# Editing a minibinder against a cyanobacterial VWFA domain

The target is a VWFA domain-containing protein from Cyanophyceae.

Target sequence: MDILLEGGSVLRDRDYTLIIDSSQSMATIEKSKGKSRWDLIQESILAIASYCEQFDLDGITLYLFSDQFKRYENVTSDRIIYLFQHHQPSGKNRLSPVLKDATDHYFGRRATEQTKANGETIIIVTSGEIENPTDLRQIIIDAANQLSRDEELAIELIQVGSNADVTTFFQGLDHNLQSQGAKFDICNTITLSDLDSMSLTDVLLKAIVD

Starting binder sequence: SDEARLEEYRQQLAYLDSRFVERMSALYASGGPTDEEVQLVKTAYELAVRFTSRKRSLFLERIARR

Here is the predicted structure of the unmutated complex.
Amino acid sequence: MDILLEGGSVLRDRDYTLIIDSSQSMATIEKSKGKSRWDLIQESILAIASYCEQFDLDGITLYLFSDQFKRYENVTSDRIIYLFQHHQPSGKNRLSPVLKDATDHYFGRRATEQTKANGETIIIVTSGEIENPTDLRQIIIDAANQLSRDEELAIELIQVGSNADVTTFFQGLDHNLQSQGAKFDICNTITLSDLDSMSLTDVLLKAIVD
Amino acid sequence: SDEARLEEYRQQLAYLDSRFVERMSALYASGGPTDEEVQLVKTAYELAVRFTSRKRSLFLERIARR
């Protein structure tokens, strides 16, 4: 018996996609922690992936991106460790093409009735120091405008680091998309510190339920 | 409820144990894994358990102070 009875049933029968920033900004050393951003996120990413696995029997989808991206399907925890051990952060933060690919992938599966009943959550772990932030906003708005229900697609932005301009931009994506033409507010933001202090159930529920 | 949250942690830890057994079994079924492949599965398990255990311990400390 699963104990997600306290409002967690929406987490089941749902696909999970994890998008991981491997750009140069992830090589930054966080002085308060004594580790690079890249090193700091590894444990949290494994925990999220392991938690989501129990809800998504097909396995999760993982993106690793900088100037370009690579999509990995049906990813296991040991594969994620392998990728972190065999990759060094470098290059530009081109998140917009990645999110476009991920949302197109969702809508492609929806068109052929291959989505889960409870939809999909896309989790993005990034410094947020994005090459083209205006493009990102429009991609999210366009995706929201293709949805039938608010819960169908959720986007969780997890900010690594403390860049105030990024925090302000992500808060705008969290709170202001409807005033900018979005049918639904599908985007939520937290920091890596928030992630560490919350239960994973609450993190995933916050992304779906406003 | 506090009880439901504690049970979630127990179930997650139990899941991680069973998943570790499944992954190790799959590795050996696929034809003699390398030391690196075995170590990757162990590392993934150990990190996930450490993360979950830390959160559970902090939660227990918080409710004990109330």

Every structure and outcome here is a computed prediction, and none has been tested in the lab.

## 1. What does phenylalanine in place of the binder's Gln12 do?

Prediction: The mutant ranks higher and becomes the parent sequence. On helix 1, Gln12 rests against the target's Tyr51 and hydrogen-bonds to Gln54. Phenylalanine gives up that bond but packs against both residues and Ser50, suggesting that this patch rewards a broad nonpolar surface.

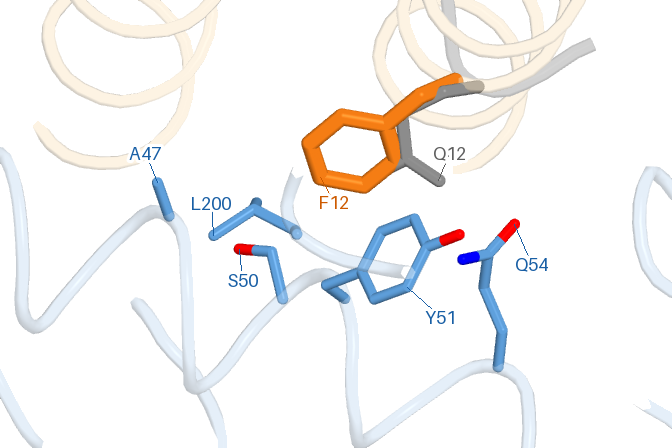
Phenylalanine in place of Gln12 near the target's Ser50, Tyr51 and Gln54, with the old side chain gray, the new one orange and target residues blue. These views use one predicted model apiece and draw its polar contacts as dashes; the text goes by what most predictions agree on, which may be fewer bonds.

## 2. What about methionine in place of the binder's Arg23, with lysine in place of Arg50?

Prediction: The pair is computed to be very unfavorable and is dropped. Arg23 on helix 1 forms a salt bridge with the target's Asp78, as Arg50 on helix 2 does with Glu43. Methionine removes a charge and lysine shortens the reach, but the mutant has no reliable placement, and either edit could be responsible.

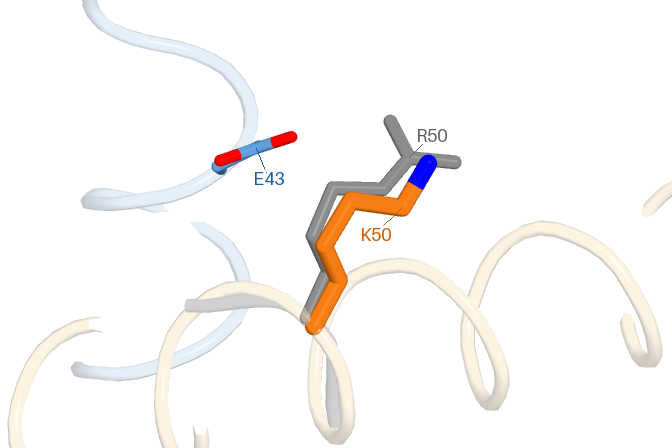
Lysine in place of Arg50, overlaid on the parent pose beside the target's Glu43.

## 3. How does serine in place of the binder's Gln11 fare?

Prediction: The ranking is about the same, and the parent sequence stays. Gln11 on helix 1 touches the target's Met1 and Ile3 and hydrogen-bonds to the Ile3 backbone, while serine makes no lasting contact. Elsewhere, the binder's Glu8 gains a backbone bond to the target's Thr201, and its Arg62 loses one to Ser197. Holding the target's N-terminus seems to add little.

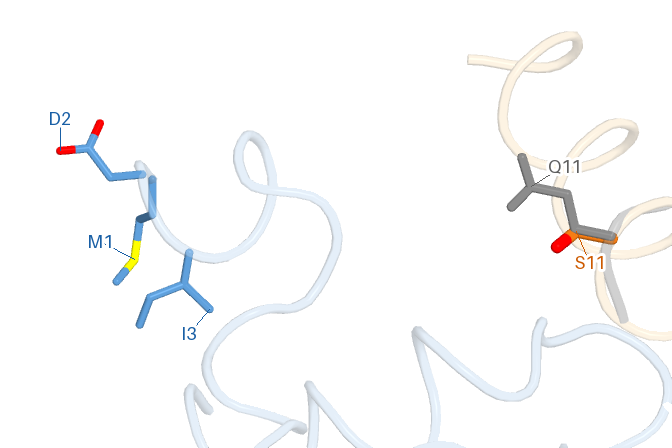
Serine in place of Gln11 near the target's Met1, Asp2 and Ile3.

## 4. What happens with leucine in place of the binder's Tyr15?

Prediction: This is expected to be a weaker binder, so tyrosine stays. From helix 1, Tyr15 hydrogen-bonds to the target's Glu53 and lies against Gln54. Leucine touches Gln54 and Ile3 but has no hydroxyl to offer Glu53. The binder's Phe12 also loses contact with Gln54, and a new bond from its Arg19 to the target's Ser50 backbone apparently cannot compensate.

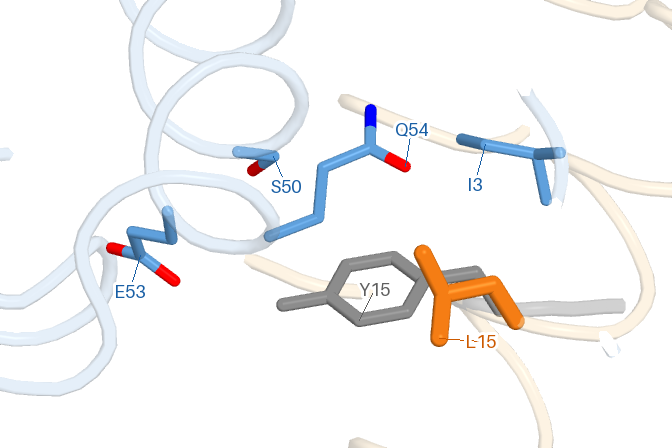
Leucine in place of Tyr15 near the target's Ile3, Glu53 and Gln54.

## 5. What follows from glutamine in place of the binder's Ala44?

Prediction: Predicted affinity is lower, and the edit is discarded. Ala44 on helix 2 sits against the target's Ser77. Glutamine adds contact with Leu46 and Asp78 and hydrogen-bonds to Ser50 and Ser77. The binder's Arg23 gains polar partners too, but its Val41 leaves the target's Asp78. Despite the extra bonds, a larger side chain may disturb a close fit.

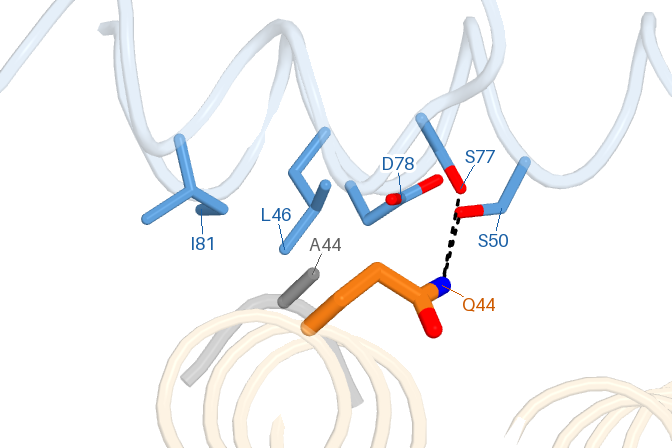
Glutamine in place of Ala44 among the target's Leu46, Ser50, Ser77 and Asp78.

## 6. How does alanine in place of the binder's Arg19 compare?

Prediction: The mutant ranks far lower and is set aside. Arg19 on helix 1 leans on the target's Glu53 and pairs with its charge. Alanine can do neither, and the binding arrangement becomes uncertain, which suggests that this salt bridge is an anchor.

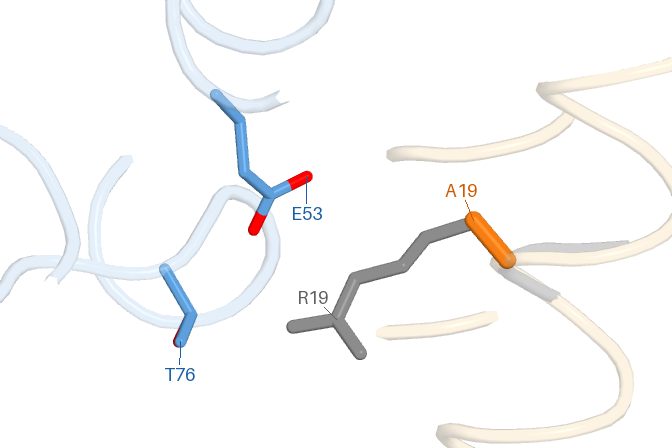
Alanine in place of Arg19, overlaid on the parent pose near the target's Glu53 and Thr76.

## 7. What does tyrosine in place of the binder's Lys55 do?

Prediction: It is computed to be strongly unfavorable and is not kept. Lys55 on helix 2 hydrogen-bonds to the backbone of the target's Leu195, Asp196 and Met198, where a helix gives way to a loop. The mutant cannot be placed with confidence, perhaps because a rigid ring fits poorly among these backbone oxygens.

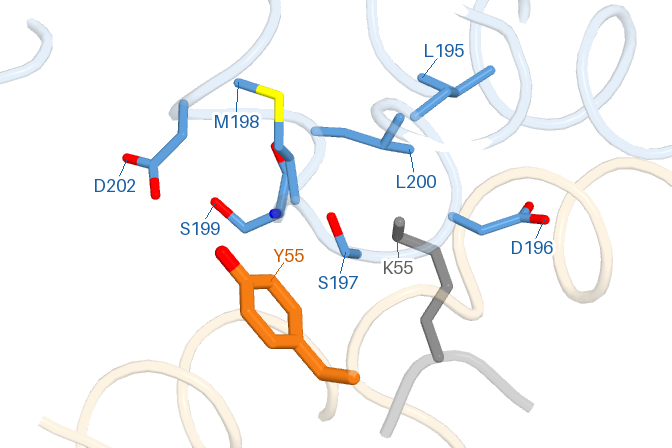
Tyrosine in place of Lys55, overlaid on the parent pose near the target's Leu195, Asp196 and Met198.

## 8. What about asparagine in place of the binder's Phe12?

Prediction: Predicted affinity is much lower, so phenylalanine stays. Asparagine touches the target's Tyr51 and hydrogen-bonds to Gln54, much as the original glutamine does, but loses the ring's packing on Ser50 and Gln54. Covering this patch appears to matter more than bonding to it.

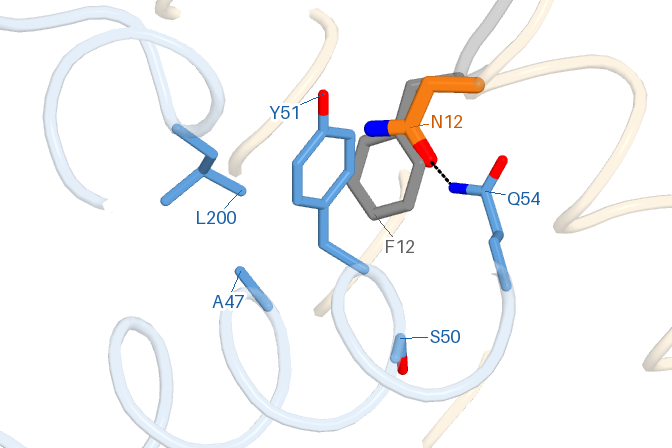
Asparagine in place of Phe12 near the target's Ser50, Tyr51 and Gln54.

## 9. How does tyrosine in place of the binder's Arg23 fare?

Prediction: This mutant is expected to be a far weaker binder and is dropped. A neutral tyrosine cannot replace the salt bridge to the target's Asp78, and no dependable pose emerges. With Arg23 edited alone, the result points to a need for its positive charge or flexible reach.

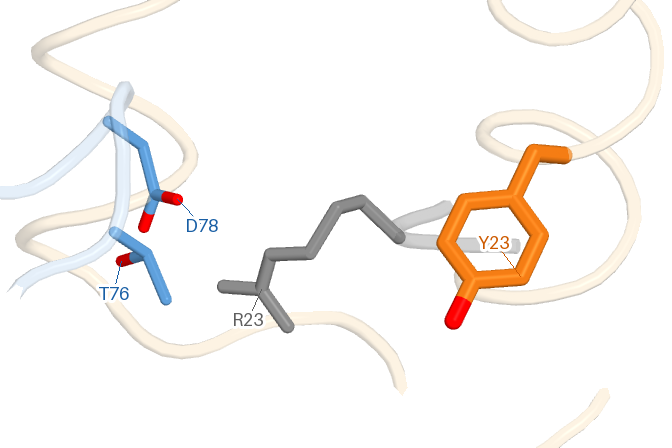
Tyrosine in place of Arg23, overlaid on the parent pose near the target's Thr76 and Asp78.

## 10. What happens with glutamine in place of the binder's Lys55?

Prediction: The mutant ranks far higher and becomes the parent sequence. Glutamine keeps the backbone bonds to the target's Leu195 and Met198, and rests against Asp196 instead of bonding to it. The binder's Phe51 also gains contact with Leu195. A slim, neutral amide may serve this site without tyrosine's bulk or the cost of burying lysine's charge.

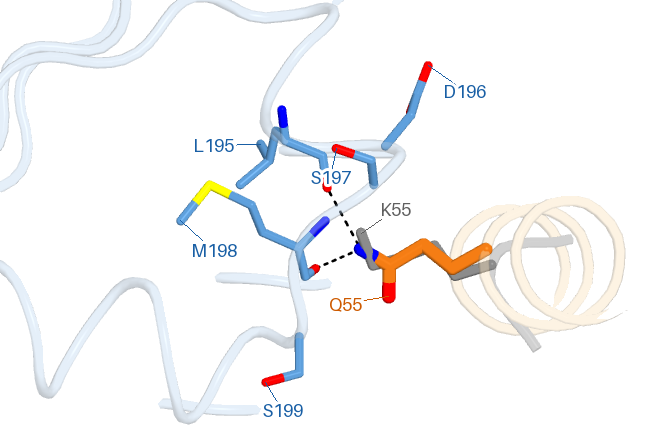
Glutamine in place of Lys55 beside the target's Leu195, Asp196 and Met198.

## 11. What follows from arginine in place of the binder's Glu36?

Prediction: The edit is computed to be very unfavorable and is left out. Glu36 on helix 2 only grazes the target's Tyr82 and His86, yet reversing its charge leaves the binder's position in doubt. Such faint contacts do not explain so large a drop.

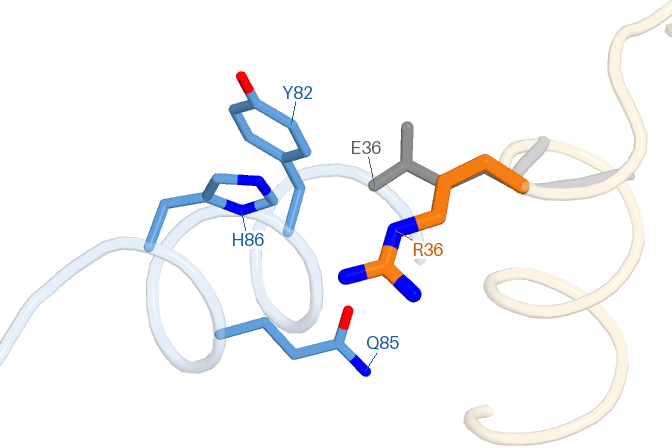
Arginine in place of Glu36, overlaid on the parent pose near the target's Tyr82, Gln85 and His86.

## 12. What about leucine in place of the binder's Met24, with threonine in place of Lys42?

Prediction: Predicted affinity is higher, and both edits join the parent sequence. Neither position 24 on helix 1 nor position 42 on helix 2 has a persistent target contact, before or after. The gain might arise within the binder's own fold, and neither edit can be credited alone.

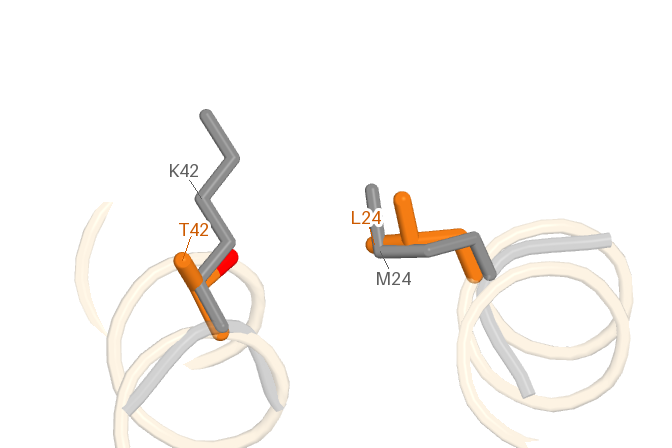
Leucine in place of Met24 and threonine in place of Lys42, with no target residue close enough to draw.

## 13. How does serine in place of the binder's Arg50 fare, with alanine in place of Arg54?

Prediction: The mutant ranks far lower and is discarded. Both helix 2 arginines form salt bridges with the target's Glu43, and Arg54 also reaches Asp196. Short, neutral replacements leave no trustworthy pose. Positive charge probably matters here, though each arginine's share is unknown.

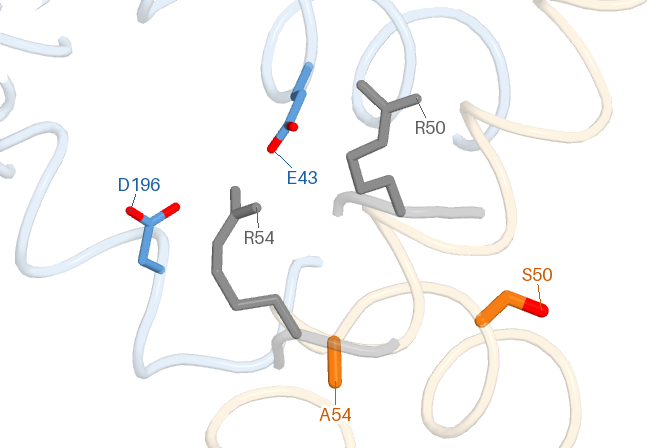
Serine in place of Arg50 and alanine in place of Arg54 near the target's Glu43 and Asp196.

## 14. What does serine in place of the binder's Gln11 do in the current parent sequence?

Prediction: The ranking is essentially unchanged, so glutamine stays. Gln11 now only brushes the target's Leu4, and serine has no steady partner. As in mutant 3, this position looks peripheral.

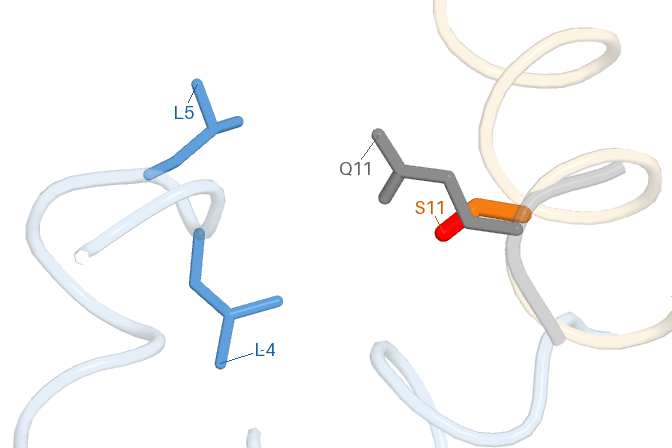
Serine in place of Gln11 near the target's Leu4 and Leu5.

## 15. What happens with lysine in place of the binder's Phe12 and leucine in place of Arg62?

Prediction: This is expected to be a much weaker binder and is not adopted. Of the ring's contacts with the target's Ser50, Tyr51 and Gln54, lysine retains only Tyr51. On helix 2, leucine gives up Arg62's faint contact with the target's Ser197. Losing the ring is the likelier cause, given mutant 8, but the edits are not separated.

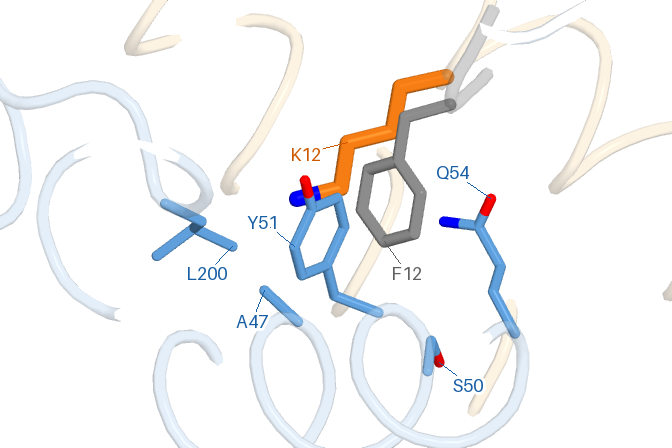
Lysine in place of Phe12 near the target's Ser50, Tyr51 and Gln54.

## 16. How does lysine in place of the binder's Leu47 compare, with valine in place of Thr52?

Prediction: Predicted affinity is far lower, and the parent sequence stands. Leu47 on helix 2 nestles against the target's Gln42, Glu43 and Leu46, whereas lysine holds no lasting contact. Position 52, on the same helix, has none either way. A charge may be unwelcome at this packed site, although valine could contribute to the drop.

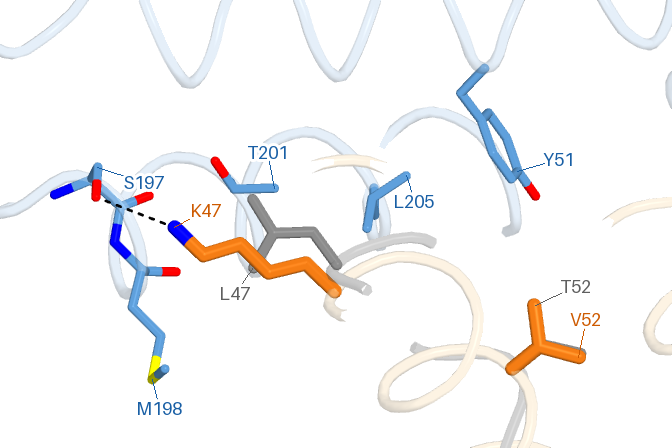
Lysine in place of Leu47 and valine in place of Thr52, with the parent overlaid on the new pose and the target's Tyr51, Met198 and Thr201 among the residues drawn.

## 17. What about glutamine in place of the binder's Arg5, with histidine in place of Arg23?

Prediction: The pair is computed to be strongly unfavorable and is dropped. Arg5 on helix 1 touches the target's Ser199 and pairs with Asp202, while Arg23 touches Thr76 and pairs with Asp78. Neutral glutamine and mostly uncharged histidine are poor substitutes in salt bridges, and the pose becomes unreliable. Since editing Arg23 alone is damaging in mutant 9, Arg5's importance remains open.

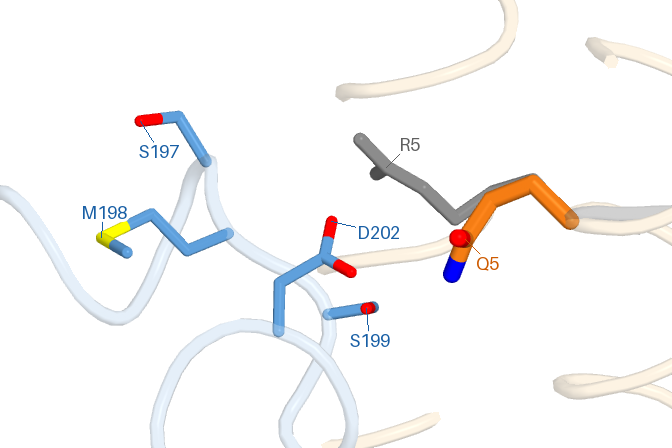
Glutamine in place of Arg5, overlaid on the parent pose near the target's Ser199 and Asp202.

## What this target wants from a binder

The best design is mutant 12, which carries Phe12, Leu24, Thr42 and Gln55. It ranks far higher than the start, and its interface is predicted with confidence.

Final binder sequence: SDEARLEEYRQFLAYLDSRFVERLSALYASGGPTDEEVQLVTTAYELAVRFTSRQRSLFLERIARR

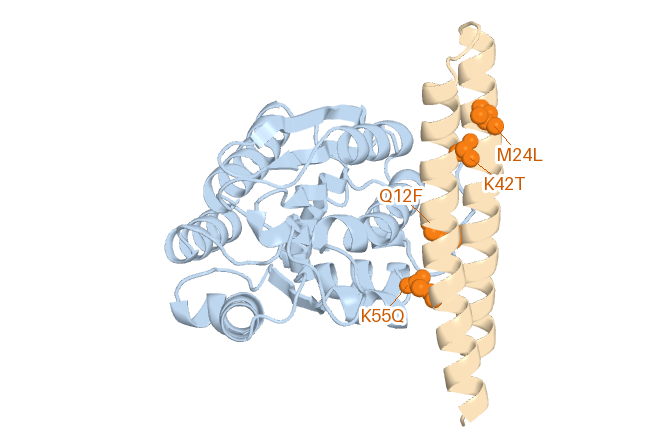
The final complex, with the target pale blue, the binder pale orange and side chains that differ from the start as orange spheres.

The predictions favor arginines facing the target's acidic residues. The clearest cases are the binder's Arg19 and Arg23, opposite Glu53 and Asp78. Its Arg50 and Arg54 at Glu43, and Arg5 at Asp202, are also worth keeping, though they are only tested in combined edits.

They also favor an aromatic ring at binder position 12 over the target's Ser50, Tyr51 and Gln54, tyrosine at 15 for Glu53, and glutamine at 55 for the Leu195 and Met198 backbone. On helix 2, small Ala44 and probably nonpolar Leu47 suit the surface around the target's Leu46. The binder's Leu40, Val41, Thr43, Phe51 and Leu58 add packing but are never edited.

The computed results argue against removing the binder's salt bridges, or using a polar side chain at 12, a long one at 44, arginine at 36 or a bulky ring at 55. Extra hydrogen bonds alone do not ensure higher predicted affinity.